Reading a binder interface on a psq-type helix-turn-helix domain

The target is an HTH psq-type domain-containing protein from the spider Trichonephila: MGDSKKHENKATRKSISLETKIQVIRRLDTGEHQSQIRAALNLATSTIRTILKNKEKYCHRQLQLRQAQQLQLPVLEIIQ
The starting binder, a minibinder of 66 residues: SISYTHILDFFLENENGKQLLARLPITEEQARKRKEIKSSKLSDDEKRDKLEDLAMDIIQDYMKNQ

In silico complex, binder last:
Amino acid sequence: MGDSKKHENKATRKSISLETKIQVIRRLDTGEHQSQIRAALNLATSTIRTILKNKEKYCHRQLQLRQAQQLQLPVLEIIQ
Amino acid sequence: SISYTHILDFFLENENGKQLLARLPITEEQARKRKEIKSSKLSDDEKRDKLEDLAMDIIQDYMKNQ
């Protein structure tokens, strides 16, 4: 069926950062409504659903990056 | 703020493979895989996800060898 719409305006063609995905997860965990998060971050409903489907993966990435930062590895110099 | 979540943006935005290789011990297989992902016809979000997976592998290897 030809009822596909653009999910959002033009500003959303960039890939979604890990930080944004974690922000979505956190705000949902605190009880914020999806519509508020979607409007604030210019994300489609399907995008929110995909982020939640992969919640464990993104939270694991965040944990590993935090551990790398705590060890003060030269990786932190590279992000400069 | 959570600055450590931005580590991956450096890897994704750094098009100069020489700089990455000079700073990180990247295997030849990892370098080839990065090139494959970047040249693939996947969507930007799919590419980002695969590149983030690869970056985590590289970081994990580095941490194990310190």

Both the structures and the binding changes in these notes are computed: a structure prediction model judges the interface of each variant, and nothing has been measured.

The site on the target combines three kinds of surface. One is a loop, R13 to S17, running into a helix that carries L18, E19, K21 and I22. The second is a long helix whose exposed face includes K57, R61, Q62, L65, R66, A68 and Q69. The third is a greasy stretch near the end of the chain, with L73, V75, L76, I78 and I79. Basic and nonpolar groups therefore lie close together.

The starting binder meets this site mainly with its first and last helices. On helix 1, Y4, I7, L8 and F10 pack against target residues such as L65, L18 and I79. On helix 4, the acids D49, E52 and D53 form salt bridges with the target's R61, and D49 also reaches K57. Further along the same helix, M56, Y62 and M63 lie against the target's long helix and the stretch that follows it. Each step below changes one or two binder residues in the best design so far.

The first step is E52M, on helix 4. E52 packs on the target's R61 and forms a salt bridge with it. Methionine has a similar reach but no charge. Computed binding goes down by a large margin, and the starting design is kept. The model finds no dependable placement for the variant, so M52 has no contacts to read. The likely reason is the loss of a negative charge facing a positive one.

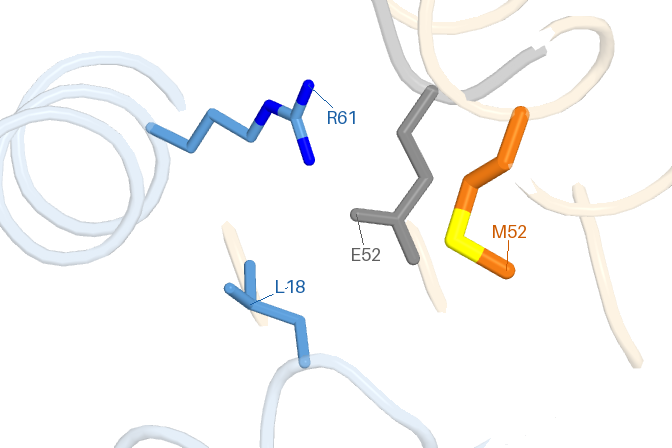
Close-up of E52M laid onto the earlier design's pose, with the old side chain in gray, the new one in orange, and the target's L18 and R61 in blue. Dashes in these pictures mark polar contacts in a single prediction; the discussion ignores those that don't recur across predictions.

The next step joins two substitutions on helix 4, D44N + I59R. D44 sits loosely near the target's R13 and S15, and I59 makes only light contact with L65 and A68. The pair is predicted to be very harmful, so the best design so far does not change. Again no reliable pose emerges. A charged arginine beside nonpolar L65 and A68 may be part of the problem, but this step alone cannot separate it from D44N.

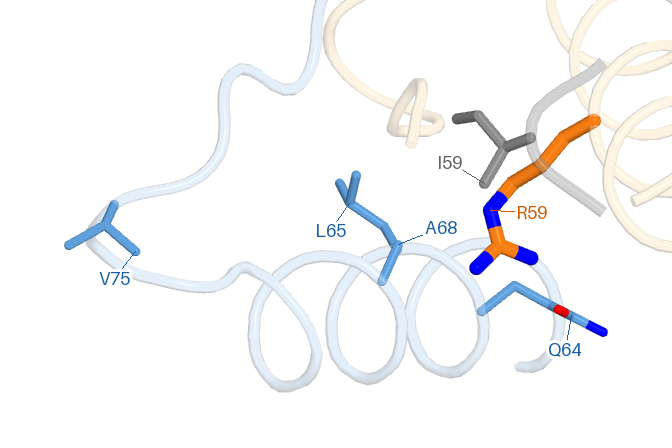
Close-up of I59R, with the target's Q64, L65, A68 and V75 drawn.

Now position 59 is changed alone, with the opposite charge: I59E. The old isoleucine is the same one, lightly touching the target's L65 and A68. Predicted binding is greatly reduced, and the design is not carried forward. The pose is too uncertain to show what E59 touches. This variant isolates the position, and it suggests that a charged group fits poorly beside these nonpolar neighbors.

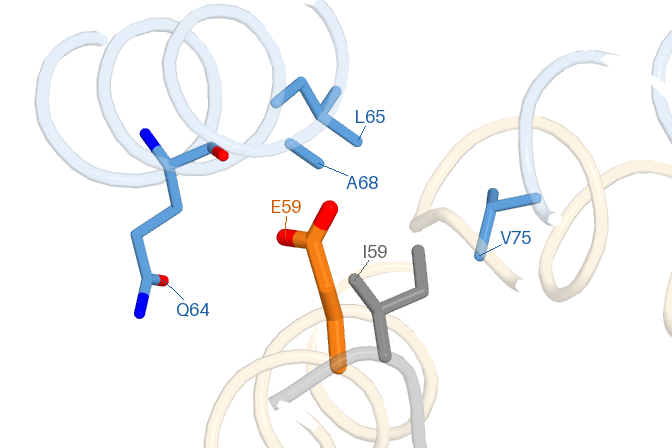
Close-up of I59E laid onto the earlier design's pose, with the target's Q64, L65, A68 and V75 drawn.

F10Y + M56E comes next. F10, on helix 1, packs on the target's I78 and I79. M56, on helix 4, packs on R61, Q64 and L65, so a glutamate there would have a basic residue nearby. The step is predicted to weaken binding severely, and the starting design still stands. With no trustworthy pose, the new contacts are unknown. Both substitutions add polarity where a nonpolar side chain was packing, which may be the cause, but the blame cannot be divided between them.

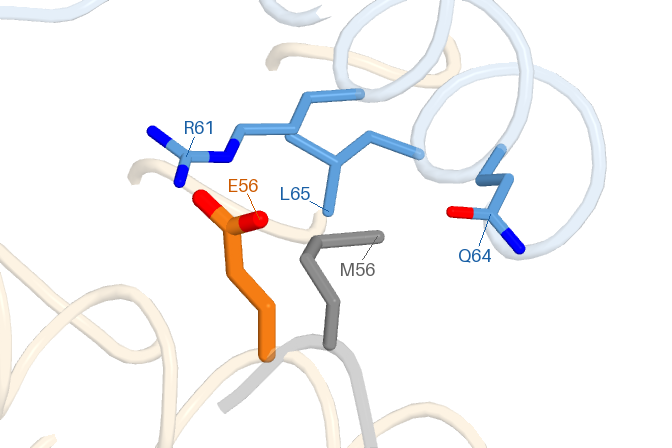
Close-up of M56E laid onto the earlier design's pose, with the target's R61, Q64 and L65 drawn.

L8V is a subtler change on helix 1. L8 packs on the target's L18 and L65, and valine keeps the nonpolar character while giving up some length. Computed binding goes down steeply, so L8 stays. The model cannot place this variant with confidence either. The shorter side chain probably fills the space between the two target leucines less well.

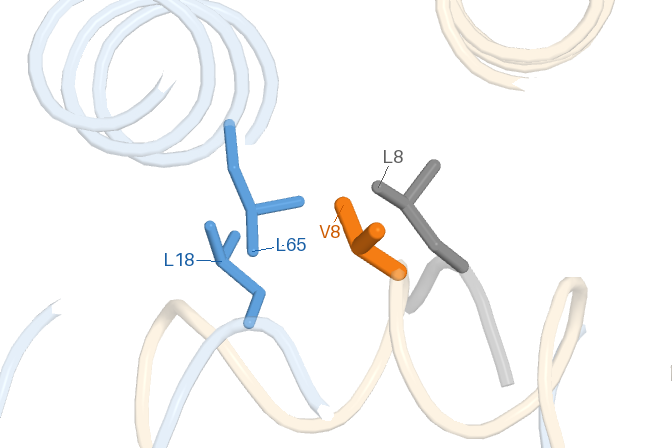
Close-up of L8V, with the target's L18 and L65 drawn.

The next substitution, N16E, lies on helix 2, away from the contact surface. N16 has no lasting contact with the target. Predicted binding is improved, and N16E becomes the best design so far. E16 does not touch the target either. Elsewhere, T5 now packs on I22, I7 on Q69 and D9 on S17, while Y4 loses its hydrogen bond and packing with Q62, and R23 no longer packs on I78. These mixed shifts do not clearly explain the gain; an added negative charge may simply suit a target rich in lysine and arginine.

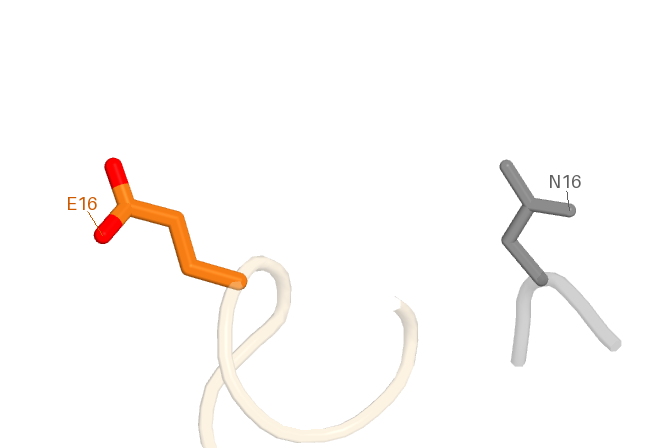
Close-up of N16E, with the old binder laid onto the new pose and no target residue close enough to be drawn.

From this new design, L20Q changes another helix 2 residue. L20 packs on the target's I78, and glutamine is similar in length but polar. The substitution is predicted to be harmful, though not drastically, and L20 is retained. Q20 still packs on I78, and F10 now does too. In exchange, T5 loses I22, H6 loses E19 and I7 loses Q69. A polar group is probably a poorer partner for a nonpolar isoleucine, even when contact survives.

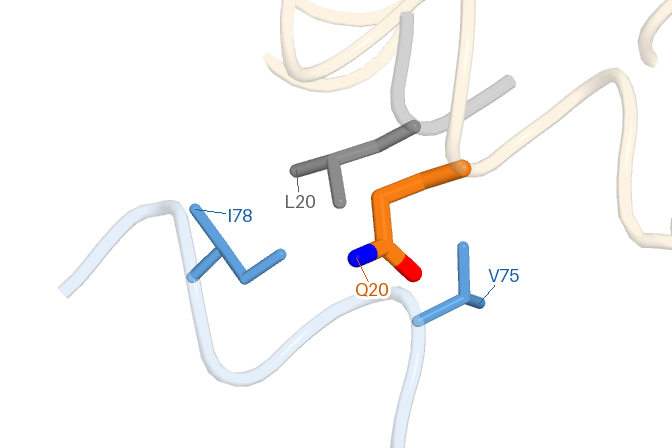
Close-up of L20Q, with the target's V75 and I78 drawn.

Position 59 returns with I59P. In the current design I59 lightly touches the target's A68. Proline is nonpolar, so this step changes shape and backbone freedom rather than charge. Predicted binding is sharply reduced, and the N16E design remains in place. No confident placement is found. Proline is a poor fit inside a helix, so it may disturb helix 4 itself.

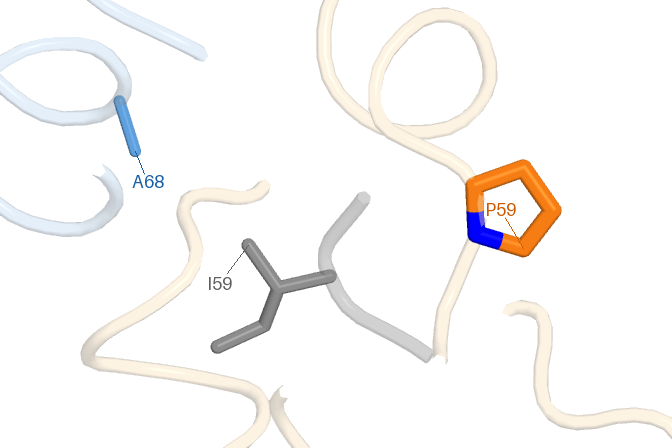
Close-up of I59P laid onto the earlier design's pose, with the target's A68 drawn.

F11M, on helix 1, swaps an aromatic ring for a flexible nonpolar chain. F11 packs on the target's V75 and L76. The substitution is predicted to weaken binding by a large amount, and F11 is kept. M11 has no lasting contact with the target. R48 gains hydrogen bonds to S15 and to the backbone of I16, and R23 packs on I78, yet these do not make up for the change. T5 loses I22, and H6 loses its contacts with E19. The lost packing of the large ring is a plausible cause.

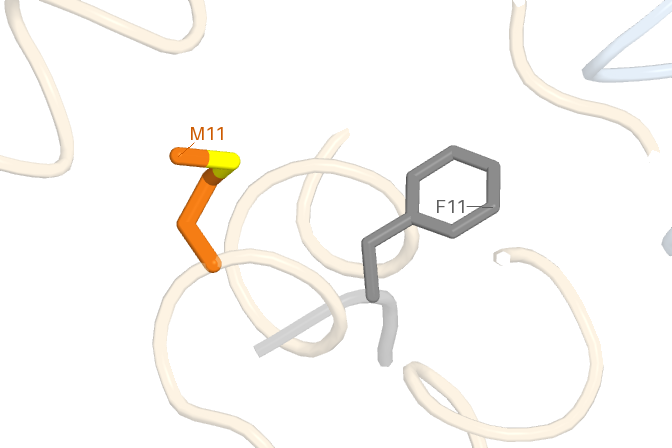
Close-up of F11M, with the old binder laid onto the new pose and no target residue close enough to be drawn.

Next is T5M, also on helix 1. T5 packs on the target's L18, E19, I22 and Q62; methionine is longer and fully nonpolar. Computed binding goes down, though less severely than in the previous step, and T5 remains. M5 keeps L18, E19 and I22 but loses Q62. Nearby, H6 loses E19, I7 loses Q69 and D9 loses S17. The bulkier side chain may be pushing its neighbors out of place.

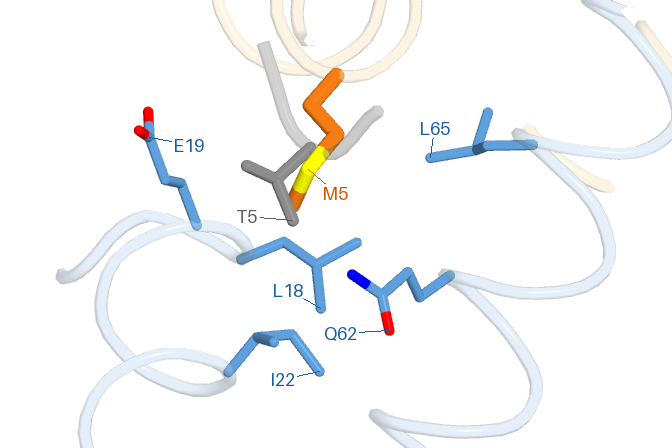
Close-up of T5M, with the target's L18, E19, I22, Q62 and L65 drawn.

Y4F + T5V removes a hydroxyl group from each of two adjacent residues. Y4 packs on the target's L65, R66 and Q69, and T5 on L18, E19, I22 and Q62. The pair is predicted to be very harmful, and neither substitution is carried forward. F4 keeps all of Y4's contacts, whereas V5 keeps only L18 and E19. D9 also loses its packing on S17 and its hydrogen bonds to the backbone of L18 and E19, which may account for part of the drop. R48 gains contacts with S15 and I16. The step does not show which substitution does the damage.

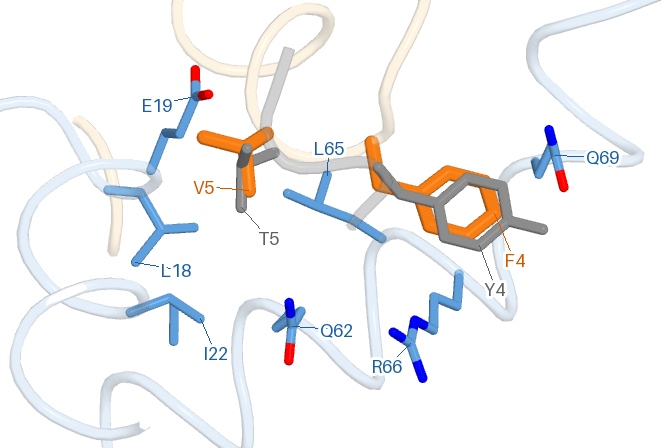
Close-up of Y4F + T5V, with the target's L18, E19, I22, Q62, L65, R66 and Q69 drawn.

T5A + K38E tries a smaller residue at position 5 and reverses a charge on helix 3. T5 has the same four target neighbors as before; K38 has no steady target contact. Predicted binding is improved, and this pair joins N16E in the best design so far. A5 packs on L18 and E19 only, and E38 still touches nothing on the target. D9 now packs on L18, while H6 loses its hydrogen bond to E19. The contacts do not explain the gain, and the two substitutions cannot be credited separately.

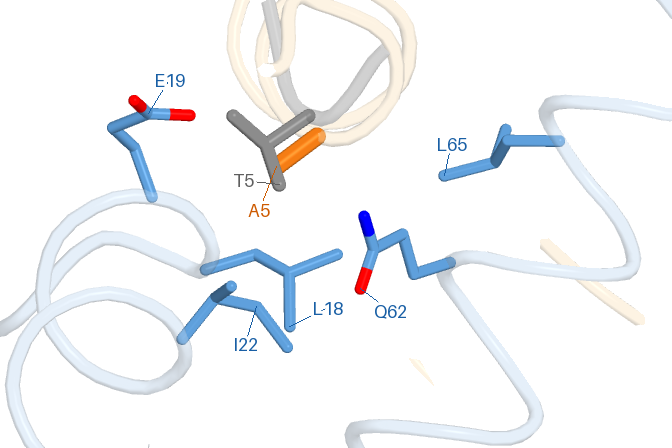
Close-up of T5A, with the target's L18, E19, I22, Q62 and L65 drawn.

D9E + L20I keeps the charge at one position and the nonpolar character at the other. D9 packs on the target's S17 and L18 and hydrogen-bonds to the backbone of L18 and E19, although its charge lies close to the like charge of E19. L20 packs on V75 and I78. Computed binding goes down heavily, and both original residues stay. No dependable pose is available. Glutamate's extra length may not suit the place D9 occupies, but L20I could equally be at fault.

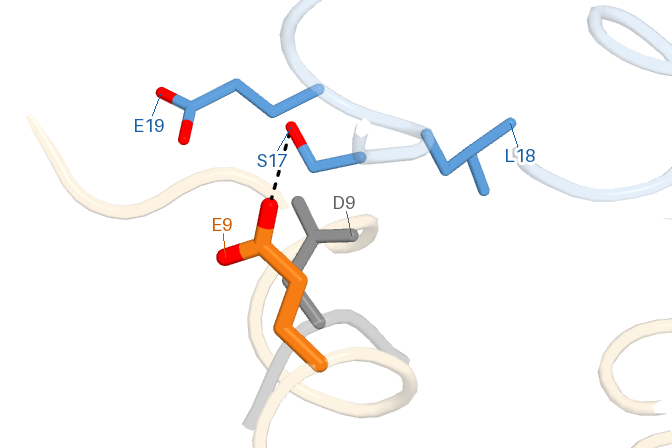
Close-up of D9E, with the target's S17, L18 and E19 drawn.

L20I appears again, this time as L20I + R48V. L20 still packs on the target's V75 and I78, and R48, on helix 4, packs on S15. Predicted binding is once more greatly reduced, so the best design so far is unchanged. The new contacts cannot be read. L20I is common to both failed pairs, which makes it a suspect, but it has never been tested alone.

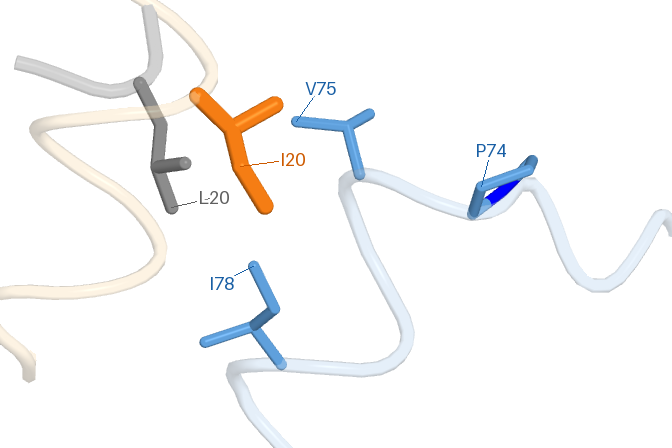
Close-up of L20I laid onto the earlier design's pose, with the target's P74, V75 and I78 drawn.

Y4G + Q60A strips away two side chains that touch the target. Y4 packs on L65, R66 and Q69; Q60, on helix 4, packs on Q64 and hydrogen-bonds to it. Predicted binding is essentially unchanged, and the existing design is kept. G4 only grazes Q62, L65, R66 and Q69, and A60 has no steady contact. D49 also loses its salt bridge with K21, D53 its packing on K57, and L20 its packing on V75. Either these contacts add little to the prediction, or the two substitutions offset each other.

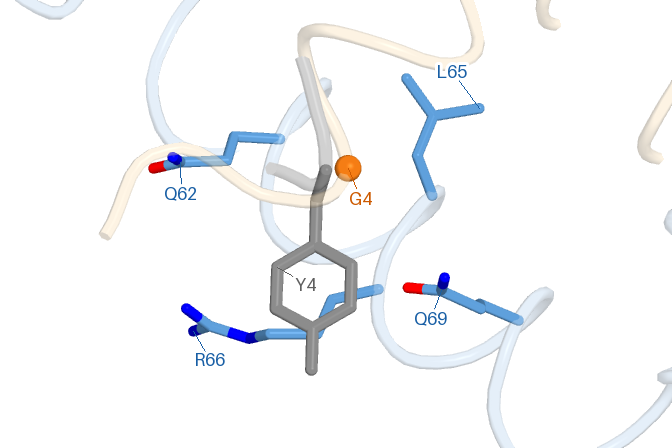
Close-up of Y4G, with the target's Q62, L65, R66 and Q69 drawn.

F11H revisits position 11 with a smaller, more polar ring. F11 now packs on the target's V75, L76 and I79. The substitution is predicted to be very harmful, and F11 stays. H11 barely reaches V75. I7 gains L76 but loses L65, and Q66 loses L73. Together with F11M, this suggests that the site favors a side chain that is both large and nonpolar here.

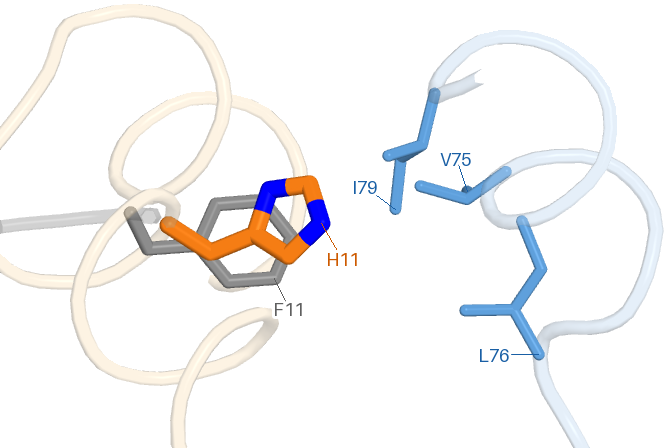
Close-up of F11H, with the target's V75, L76 and I79 drawn.

The overall best is therefore the design carrying N16E, T5A and K38E, and its predicted binding is far better than the starting design's: SISYAHILDFFLENEEGKQLLARLPITEEQARKRKEIESSKLSDDEKRDKLEDLAMDIIQDYMKNQ

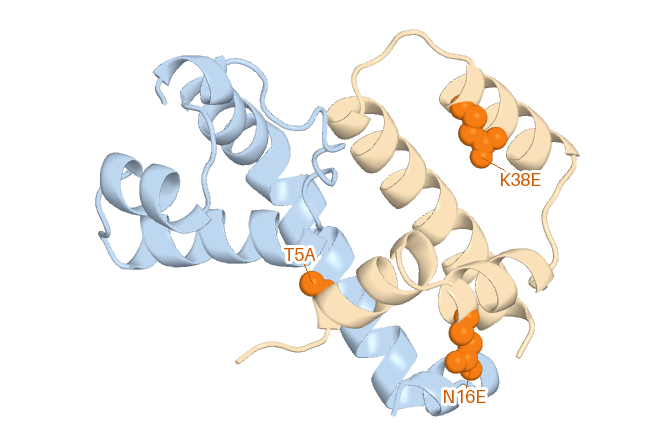
The whole final complex, with the target in pale blue, the binder in pale orange, and the side chains that differ from the start as orange spheres.

What does this target want from a binder? The predictions favor a nonpolar face on helix 1, with leucine at position 8 against L18 and L65, and phenylalanine at 11 against V75, L76 and I79. At position 20, leucine is favored over glutamine; isoleucine looks doubtful, but was tried only in pairs. Position 59 favors isoleucine over either charge or proline, even though its contact is light.

Beside this face, the target's basic residues call for acids on helix 4. E52 is the tested case, and in the final model it bridges K21 and R61. D49 and D53 make similar salt bridges but were never changed. Position 5 appears to favor a small residue over methionine, though alanine's benefit is tied to K38E. Acids away from the interface may also help: N16E does so alone, K38E only in company.

The predictions advise against removing the charge at 52, trimming L8, or replacing F11 with something slimmer or more polar. F10, M56, D9 and R48 are best left alone for now, since each was changed only alongside another residue. Y4 and Q60 look more open to change, with the caution that they were tested together.